# Fitting a minibinder to a Desulfuromonas sulfotransferase

This site poses a problem of mixed chemistry. Aromatic rings, prolines and aliphatic side chains lie among histidines and charged groups, so a binder must cover nonpolar surface without stranding polar atoms. The target is a sulfotransferase family protein from Desulfuromonas, possibly a single domain of it, and the binder is a helical protein of 64 residues. All structures here are computer models, and all binding effects are predicted from them rather than measured.

Target sequence: MITFFSHIPKAGGTTLKQIFYKAFGQQGCIKVWPNFGADVDVEGFKGLEESSFREISAVVGHLPVGSFMENRFGESLFEKGVVDIITSVRHPFERIVSLYNYLYYNAEHPHHEEMKKTPLGNFVKYQPGNYQFEYLKTDCFDSPKKILEKFKVFSMENSIDGFKEYFAEKHNLIMGNVEVQNTSKTHAGAGRLFKVEDIPKEILLELEKKHEIDLELYEGAKK

Starting binder: MRYLEYVDKVLKNEKLTEEEAAFIASFLAQFLGSEERAREQLDRVLEAGRKGNERKVWDLLWFP

A model of the two together, with the target as the first chain:
Amino acid sequence: MITFFSHIPKAGGTTLKQIFYKAFGQQGCIKVWPNFGADVDVEGFKGLEESSFREISAVVGHLPVGSFMENRFGESLFEKGVVDIITSVRHPFERIVSLYNYLYYNAEHPHHEEMKKTPLGNFVKYQPGNYQFEYLKTDCFDSPKKILEKFKVFSMENSIDGFKEYFAEKHNLIMGNVEVQNTSKTHAGAGRLFKVEDIPKEILLELEKKHEIDLELYEGAKK
Amino acid sequence: MRYLEYVDKVLKNEKLTEEEAAFIASFLAQFLGSEERAREQLDRVLEAGRKGNERKVWDLLWFP
Repeated sequence: MITFFSHIPKAGGTTLKQIFYKAFGQQGCIKVWPNFGADVDVEGFKGLEESSFREISAVVGHLPVGSFMENRFGESLFEKGVVDIITSVRHPFERIVSLYNYLYYNAEHPHHEEMKKTPLGNFVKYQPGNYQFEYLKTDCFDSPKKILEKFKVFSMENSIDGFKEYFAEKHNLIMGNVEVQNTSKTHAGAGRLFKVEDIPKEILLELEKKHEIDLELYEGAKK
Repeated sequence: MRYLEYVDKVLKNEKLTEEEAAFIASFLAQFLGSEERAREQLDRVLEAGRKGNERKVWDLLWFP
């Protein structure tokens, strides 16, 4: 049994990945991150050979589900029922505002200076619609309903408890307390974090339409 | 704003000028630590834009 944590950016994954490392050790996980002590990036994952899937318990990181399926051995294991897909999703506006806060307050980030010059409303309008749905969809799982029926999808606010329950049931592991991490707040220090309420009201209807599938996905995950 | 405007051109499959492409690549070079790698990544960004894959365009830019 392999557990694939598809870690959607800004949907709470930093805390959740530590659960996997405690459960399986770092060597028990294939780690997929661009440029962060990972084993491979997304393109490198697609080229992994069958031997890479032996003696591992998890695939963890910034890897879209469709990209996982582009590896024929990963896809074959999923078709055989050997792979569980688990993820955390966030309210789409909260996710985008979280990304803005991270870029706005992180002085070390290459985009920090440009973000300081970018009003929140403009930033939000340029973000891709239904980002989280696009992260999880495949040819076979092309709707929130199909994704929610086949994958273990938790809302961010329920994700720690949901992941602990999954590990207790599937791996017979009782996870202890997990420290919640909030990197946007860490970078802001005493500065005020932007909130969804700061989005200009005149663009809200447009945004709701642009992100309507992510809204359906998030609401479905909350159940 | 200038960065977002240039990326919007990519998403609309509009051709970037050399100056606009260099501006985007300068940010990629800061992430990747190499002008060569930044140009390779920009090529992937432009290809994703031609295929209409908006999520991938942003992933290659924000999380290279």

Each trial makes two substitutions in the best design so far.

## Around the target's H111

Trial 1. Binder Y3 rests against target H111 and E114, and binder D8 against target Y126. What happens when both helix 1 residues become asparagine, in Y3N and D8N?

Prediction: Binding is weaker, so the starting design stays. The variant has no reliable modelled pose. Losing the ring at position 3 may uncover H111, but the lost charge at position 8 could also matter.

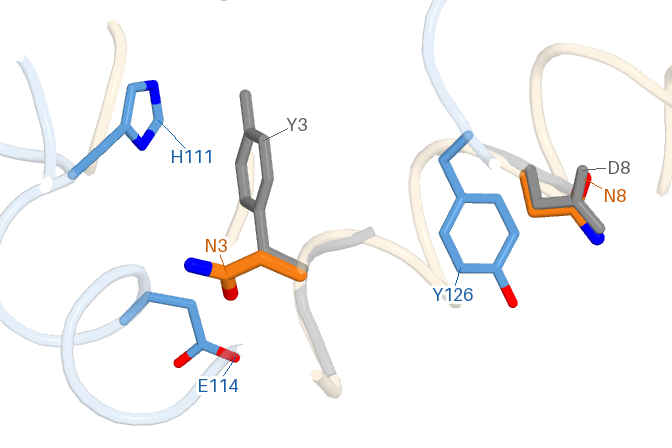
Y3N and D8N near target H111, E114 and Y126, with old side chains in gray, new ones in orange and target residues in blue. These views use one predicted model apiece and draw its polar contacts as dashes; the text goes by what most predictions agree on, which may be fewer bonds.

Trial 2. Binder F63, in the C-terminal loop, lies against target P9. How does F63P fare alongside Y3H, which puts a different ring at the position beside target H111 and E114?

Prediction: The pair is expected to reduce affinity and is dropped. Again the model cannot place the binder with confidence. Histidine is smaller and more polar than tyrosine, while proline removes an aromatic face and restricts the backbone, so either could be responsible.

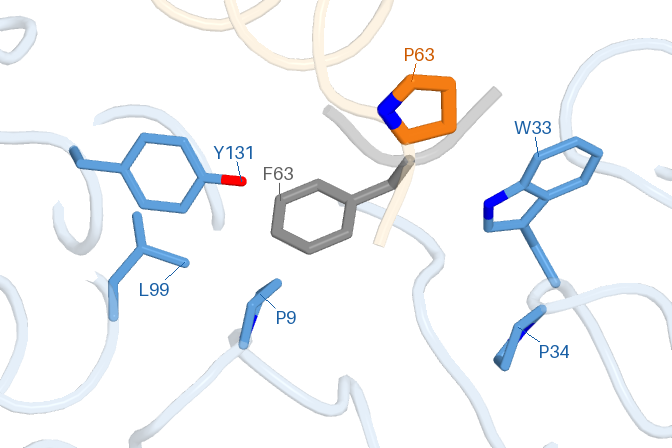
F63P with target P9, W33, P34, L99 and Y131.

Trial 3. Binder E5 only grazes target Y126, while F27 in helix 2 covers target P110 and H111. What follows from E5N and F27N?

Prediction: Binding is much weaker, and the starting design remains. No dependable pose emerges. F27N is the likelier cause, since a small amide is a poor replacement for a phenyl ring lying against proline and histidine, though it is not tested alone.

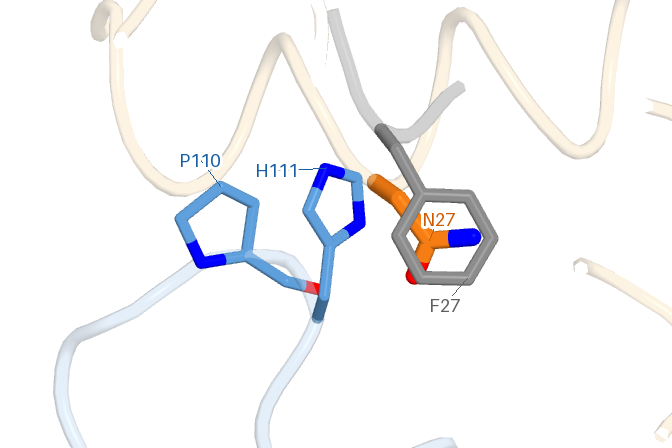
F27N beside target P110 and H111.

Trial 4. Binder F31 contacts target H109, P110 and H111, and binder W62 in helix 4 contacts target L103, H111 and F123. What is the effect of F31M with W62F?

Prediction: Binding is much stronger, and both substitutions are carried forward. M31 keeps only P110, and F62 keeps L103 and H111. Elsewhere, binder L4 and W58 both reach target F123 and W58 also meets target L99, while binder E54 loses its packing against target P128. Smaller hydrophobic side chains may let their neighbors settle more closely onto the target. The gain cannot be assigned to either substitution alone.

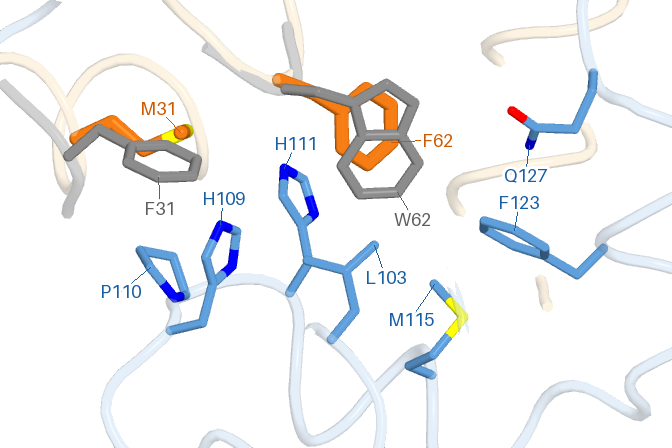
W62F and F31M among target L103, H109, P110, H111, M115 and F123.

## The surface around the target's Y126 and P128

Trial 5. Binder L4 now sits against target F123 and Y126, and binder K56 lies near the like charge of target K46. How do L4Y and K56L change binding?

Prediction: Affinity is expected to fall, so the trial 4 design stays. Y4 adds contacts with target E114, M115 and T118, binder M1 gains a backbone-to-backbone hydrogen bond with E114, and L56 has no steady partner. More contact and one less charge repulsion do not explain a loss. Tyrosine may fit awkwardly, or leucine may be poorly suited to an exposed position.

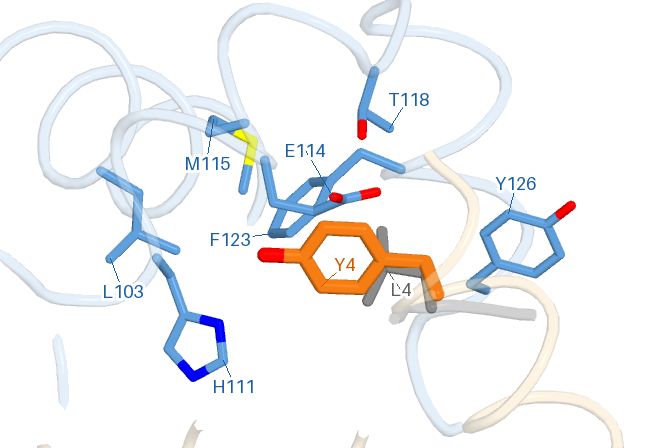
L4Y with target E114, M115, T118, F123 and Y126.

Trial 6. The binder's terminal P64 makes a backbone hydrogen bond to target N35. What happens with P64L plus L4I, which exchanges the leucine on target F123 and Y126 for its isomer?

Prediction: Binding is much weaker, and neither substitution is kept. I4 retains Y126 but loses F123. L64 gives up the hydrogen bond and lies against target P9, which binder F63 no longer touches. Binder L61 gains a backbone hydrogen bond to target H111. Isoleucine's branch near the backbone may limit its reach, and the rearranged tail may add to the cost.

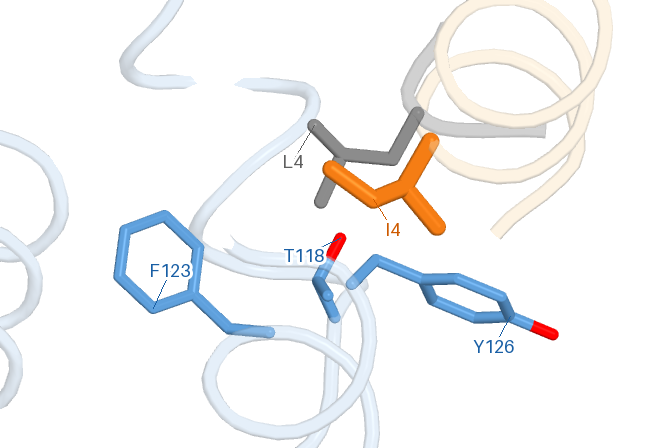
L4I near target T118, F123 and Y126.

Trial 7. Binder L32 has no steady target contact, and binder E54 just brushes target P128 and G129. What do L32K and E54D do?

Prediction: They are expected to reduce affinity and are discarded. K32 comes marginally into contact with target D41, and D54 still skims P128. These faint contacts leave the result unexplained, although aspartate generally favors a helix less than glutamate does.

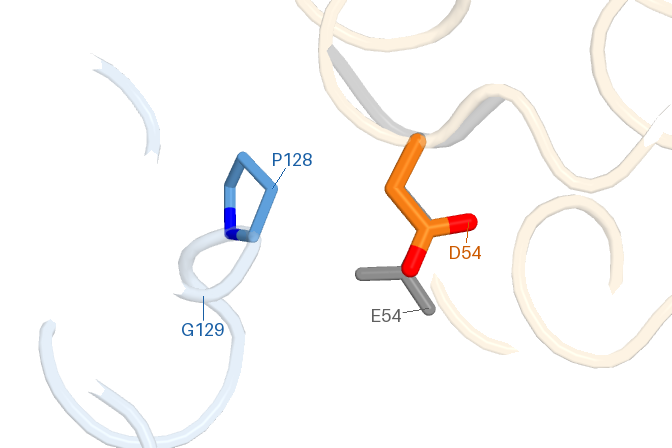
E54D beside target P128 and G129.

Trial 8. Binder D59 lies against target Y131 and hydrogen-bonds to it. What is the result of D59K together with L4P, at the position facing target F123 and Y126?

Prediction: Binding is far weaker, leaving the trial 4 design in place. The pose becomes too uncertain to read contacts from. Proline may disturb the start of helix 1, and lysine, long and positively charged, may be unable to keep the bond to Y131.

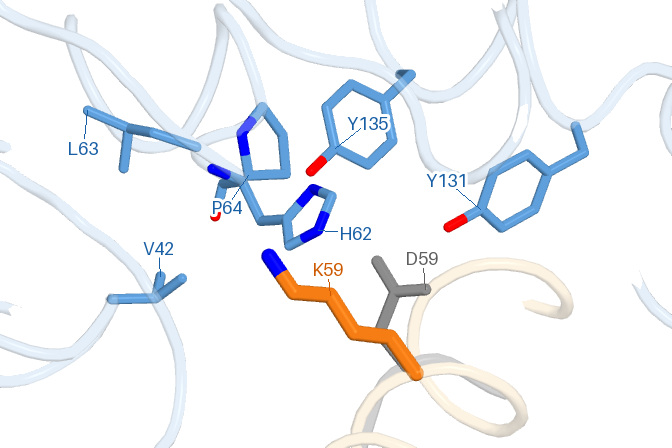
D59K, overlaid on the earlier design's pose, with target H62, P64, Y131 and Y135.

Trial 9. Binder E54 sits at the edge of target P128 and G129, and binder F63 against target P9. How does the design respond to E54R and F63Y?

Prediction: A large drop in affinity is expected, and the pair is set aside. R54 grazes P128 and Y63 still meets P9, so the contacts offer little explanation. Placing a positive charge next to binder R55 and K56 could be costly, as could burying the new hydroxyl.

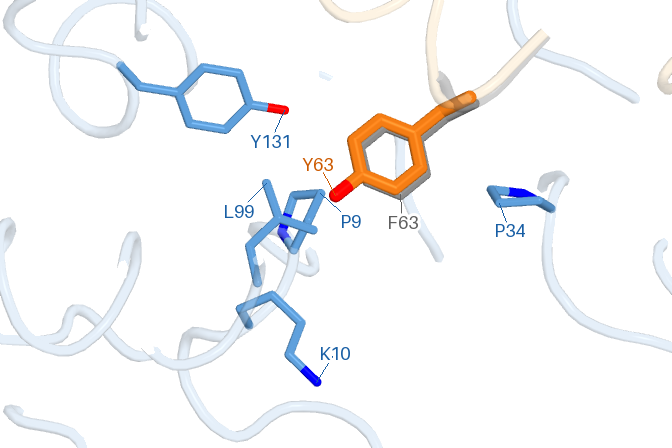
F63Y with target P9, K10, P34, L99 and Y131.

## The binder's N-terminal helix and its neighbors

Trial 10. Binder M1 hydrogen-bonds through its backbone to target E114 and T118, and packs against target T118, P119 and N122. Binder Y3 covers target H111 and E114. What comes of M1R and Y3L?

Prediction: Binding is much weaker, so neither is retained. R1 preserves the backbone bonds but loses the packing, and L3 touches only H111. Binder L61 gains a backbone hydrogen bond to H111 and binder F63 reaches target L99, evidently without compensating. The likely cost is lost side-chain coverage at the N terminus.

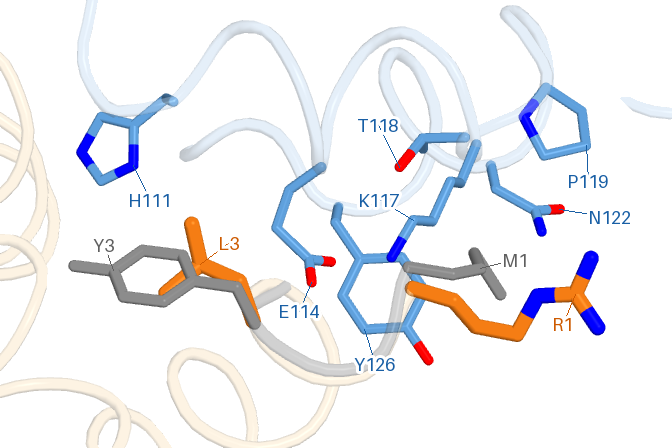
M1R and Y3L near target H111, E114, T118, P119 and N122.

Trial 11. Binder L61 makes only glancing contact with target H111, while binder F62 rests on target L103 and H111. What happens with L61Y and F62W, which returns position 62 to its starting residue?

Prediction: Affinity is expected to fall sharply, and the trial 4 design stands. Y61 packs against H111, and W62 adds target M115 and F123. Binder E54 regains target P128, but binder W58 loses target L99, F123 and Q127 and meets Y126 instead. This reverses several shifts from trial 4, suggesting that tryptophan at 62 competes with W58 for space. Y61 may contribute as well.

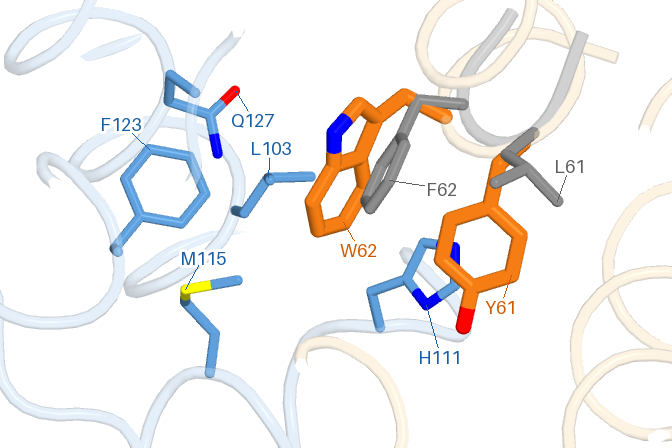
F62W and L61Y with target L103, H111, M115, F123 and Q127.

Trial 12. Binder L11 lies at the fringe of target Y126, and binder Q30 rests on target P110. What is the effect of L11Y with Q30A?

Prediction: The pair is expected to enhance affinity, and this becomes the best design so far. Y11 forms a hydrogen bond to the backbone of Y126, while A30 keeps the P110 contact with just a methyl group. Binder E54 packs against target P128 again, and binder F63 gains a backbone hydrogen bond to target W33. Tyrosine's reach and hydroxyl offer a plausible explanation, though trimming the glutamine may also help.

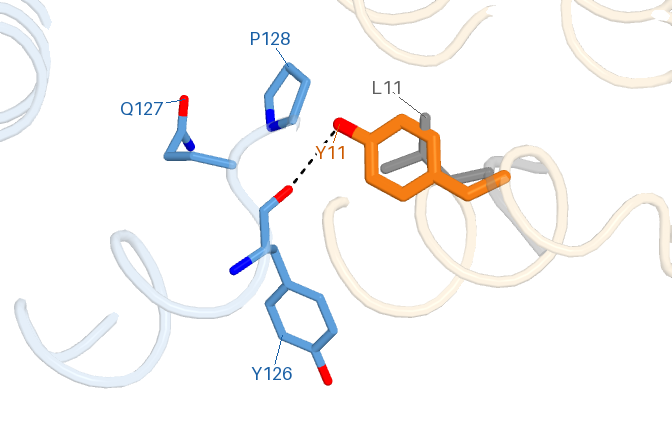
L11Y beside target Y126, Q127 and P128.

## Helix 4 and the C-terminal loop

Trial 13. Binder K56 is still near target K46, and binder D59 both packs against and hydrogen-bonds to target Y131. How do K56E and D59S affect binding?

Prediction: Binding is essentially unchanged, and the trial 12 design stays. E56 forms no steady contact, so the charge reversal yields no lasting salt bridge. S59 keeps the hydrogen bond but not the packing, while binder W58 now touches Y131 and binder F63 reaches target L99. A small hydroxyl seems able to stand in for the carboxylate.

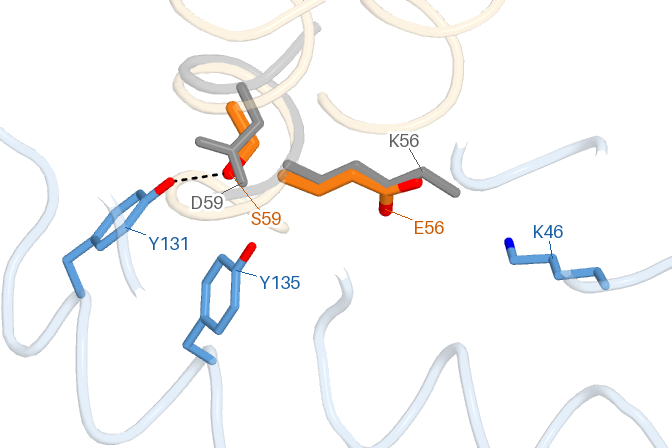
D59S and K56E with target K46, Y131 and Y135.

Trial 14. Binder W58 spans target L99, F123, Q127 and P128. Binder F63 contacts target P9 and W33, with a backbone hydrogen bond to W33. What follows from W58F and F63A?

Prediction: Binding is weaker, and both substitutions are dropped. F58 no longer reaches F123, and A63 has no steady contact. Binder E54 also loses target P128, and binder F62 loses target L103. The smaller side chains probably leave nonpolar surface uncovered, though their separate costs are unknown.

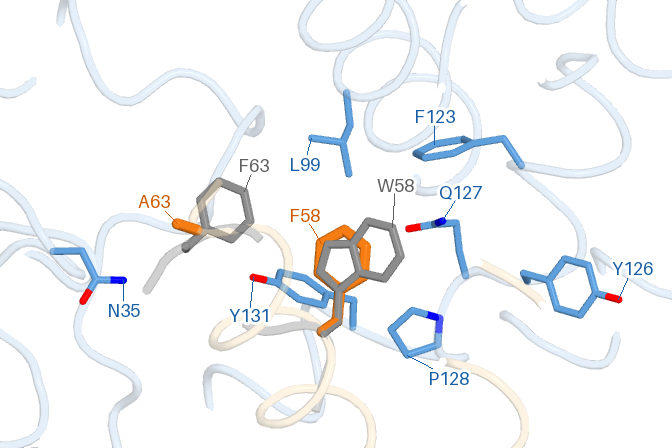
W58F and F63A near target N35, L99, F123, Q127 and P128.

Trial 15. Binder Y6 has no steady target partner. What happens when Y6V accompanies D59S, at the position bonded to target Y131?

Prediction: Affinity is expected to stay about level, so the trial 12 design is retained. V6 also stays off the interface. As in trial 13, S59 bonds to Y131, binder W58 touches that ring, and binder F63 meets target L99. Binder F63 and P64 lose their backbone hydrogen bonds to target W33, with no evident net cost. This second result suggests that position 59 does not need a negative charge.

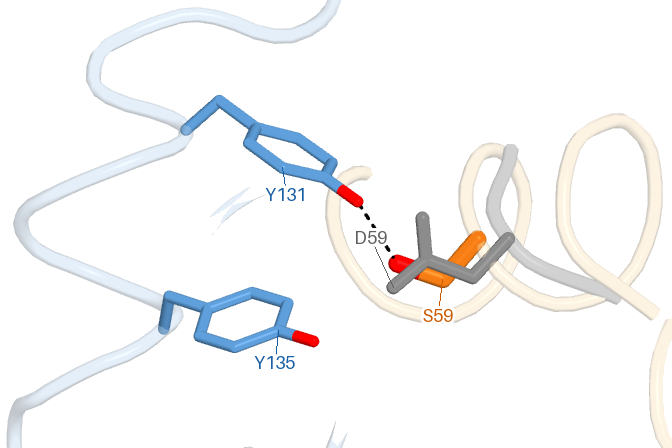
D59S beside target Y131 and Y135.

Trial 16. Binder A30 sits against target P110, and binder L61 lightly touches target H111. How do A30T and L61K fare?

Prediction: Binding is much weaker, and the pair is not kept. No trustworthy pose is found. Size alone is an unlikely explanation at position 30, which earlier held glutamine, but threonine's branching may strain helix 2. Lysine at 61 may instead disrupt the binder's own hydrophobic packing.

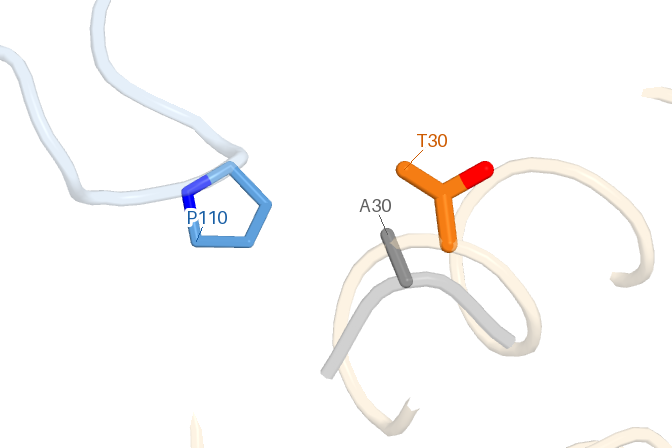
A30T, overlaid on the earlier design's pose, beside target P110.

Trial 17. Binder R55 lies along target P64, Y131, E134 and Y135, and binder F63 meets target P9 and W33. What is the result of R55L and F63M?

Prediction: The substitutions are expected to reduce affinity greatly and are discarded. The model settles on no convincing pose. Leucine lacks arginine's reach and its positive charge near E134, while methionine lacks a flat ring to set against P9 and W33. Either loss could matter.

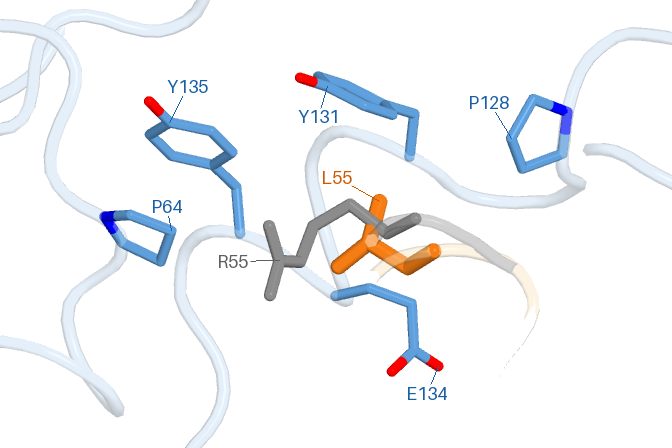
R55L with target P64, P128, Y131, E134 and Y135.

## What this target wants from a binder

The best design overall comes from trial 12 and carries L11Y, Q30A, F31M and W62F. Its interface is modelled with confidence, and its predicted binding is much stronger than that of the starting design.

Final binder: MRYLEYVDKVYKNEKLTEEEAAFIASFLAAMLGSEERAREQLDRVLEAGRKGNERKVWDLLFFP

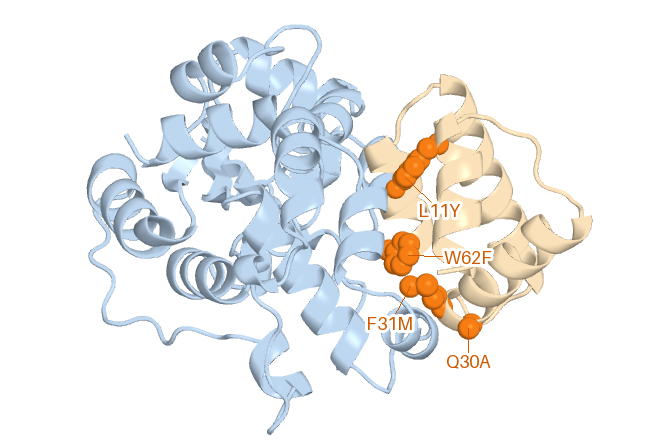
The final complex, with the target in pale blue, the binder in pale orange and side chains that differ from the start as orange spheres.

The predictions favor a closely fitted hydrophobic center, although paired substitutions make each position's role an inference. Binder W58 spans target L99, F123, Q127 and P128, with the smaller F62 beside it on target L103 and H111, and L4 against target M115, F123 and Y126. Around target P110 and H111, they favor aromatic binder residues at 3 and 27, alanine at 30 and flexible methionine at 31.

At the edges, the favored binder residues are M1 against target T118 and N122, Y11 bonded to the backbone of target Y126, R55 beside target E134 and the neighboring tyrosines, and F63 on target P9 and W33. Binder position 59 accepts a short hydrogen-bonding partner for target Y131, either aspartate or serine.

The predictions argue against extra bulk at binder positions 61 and 62, against replacing L4 with tyrosine, isoleucine or proline, and against giving up the rings at 3, 27 and 63. Removing the like charge at binder position 56 brings no evident benefit. Additional contacts are no guarantee of stronger predicted binding, particularly when a larger side chain displaces a well-seated neighbor.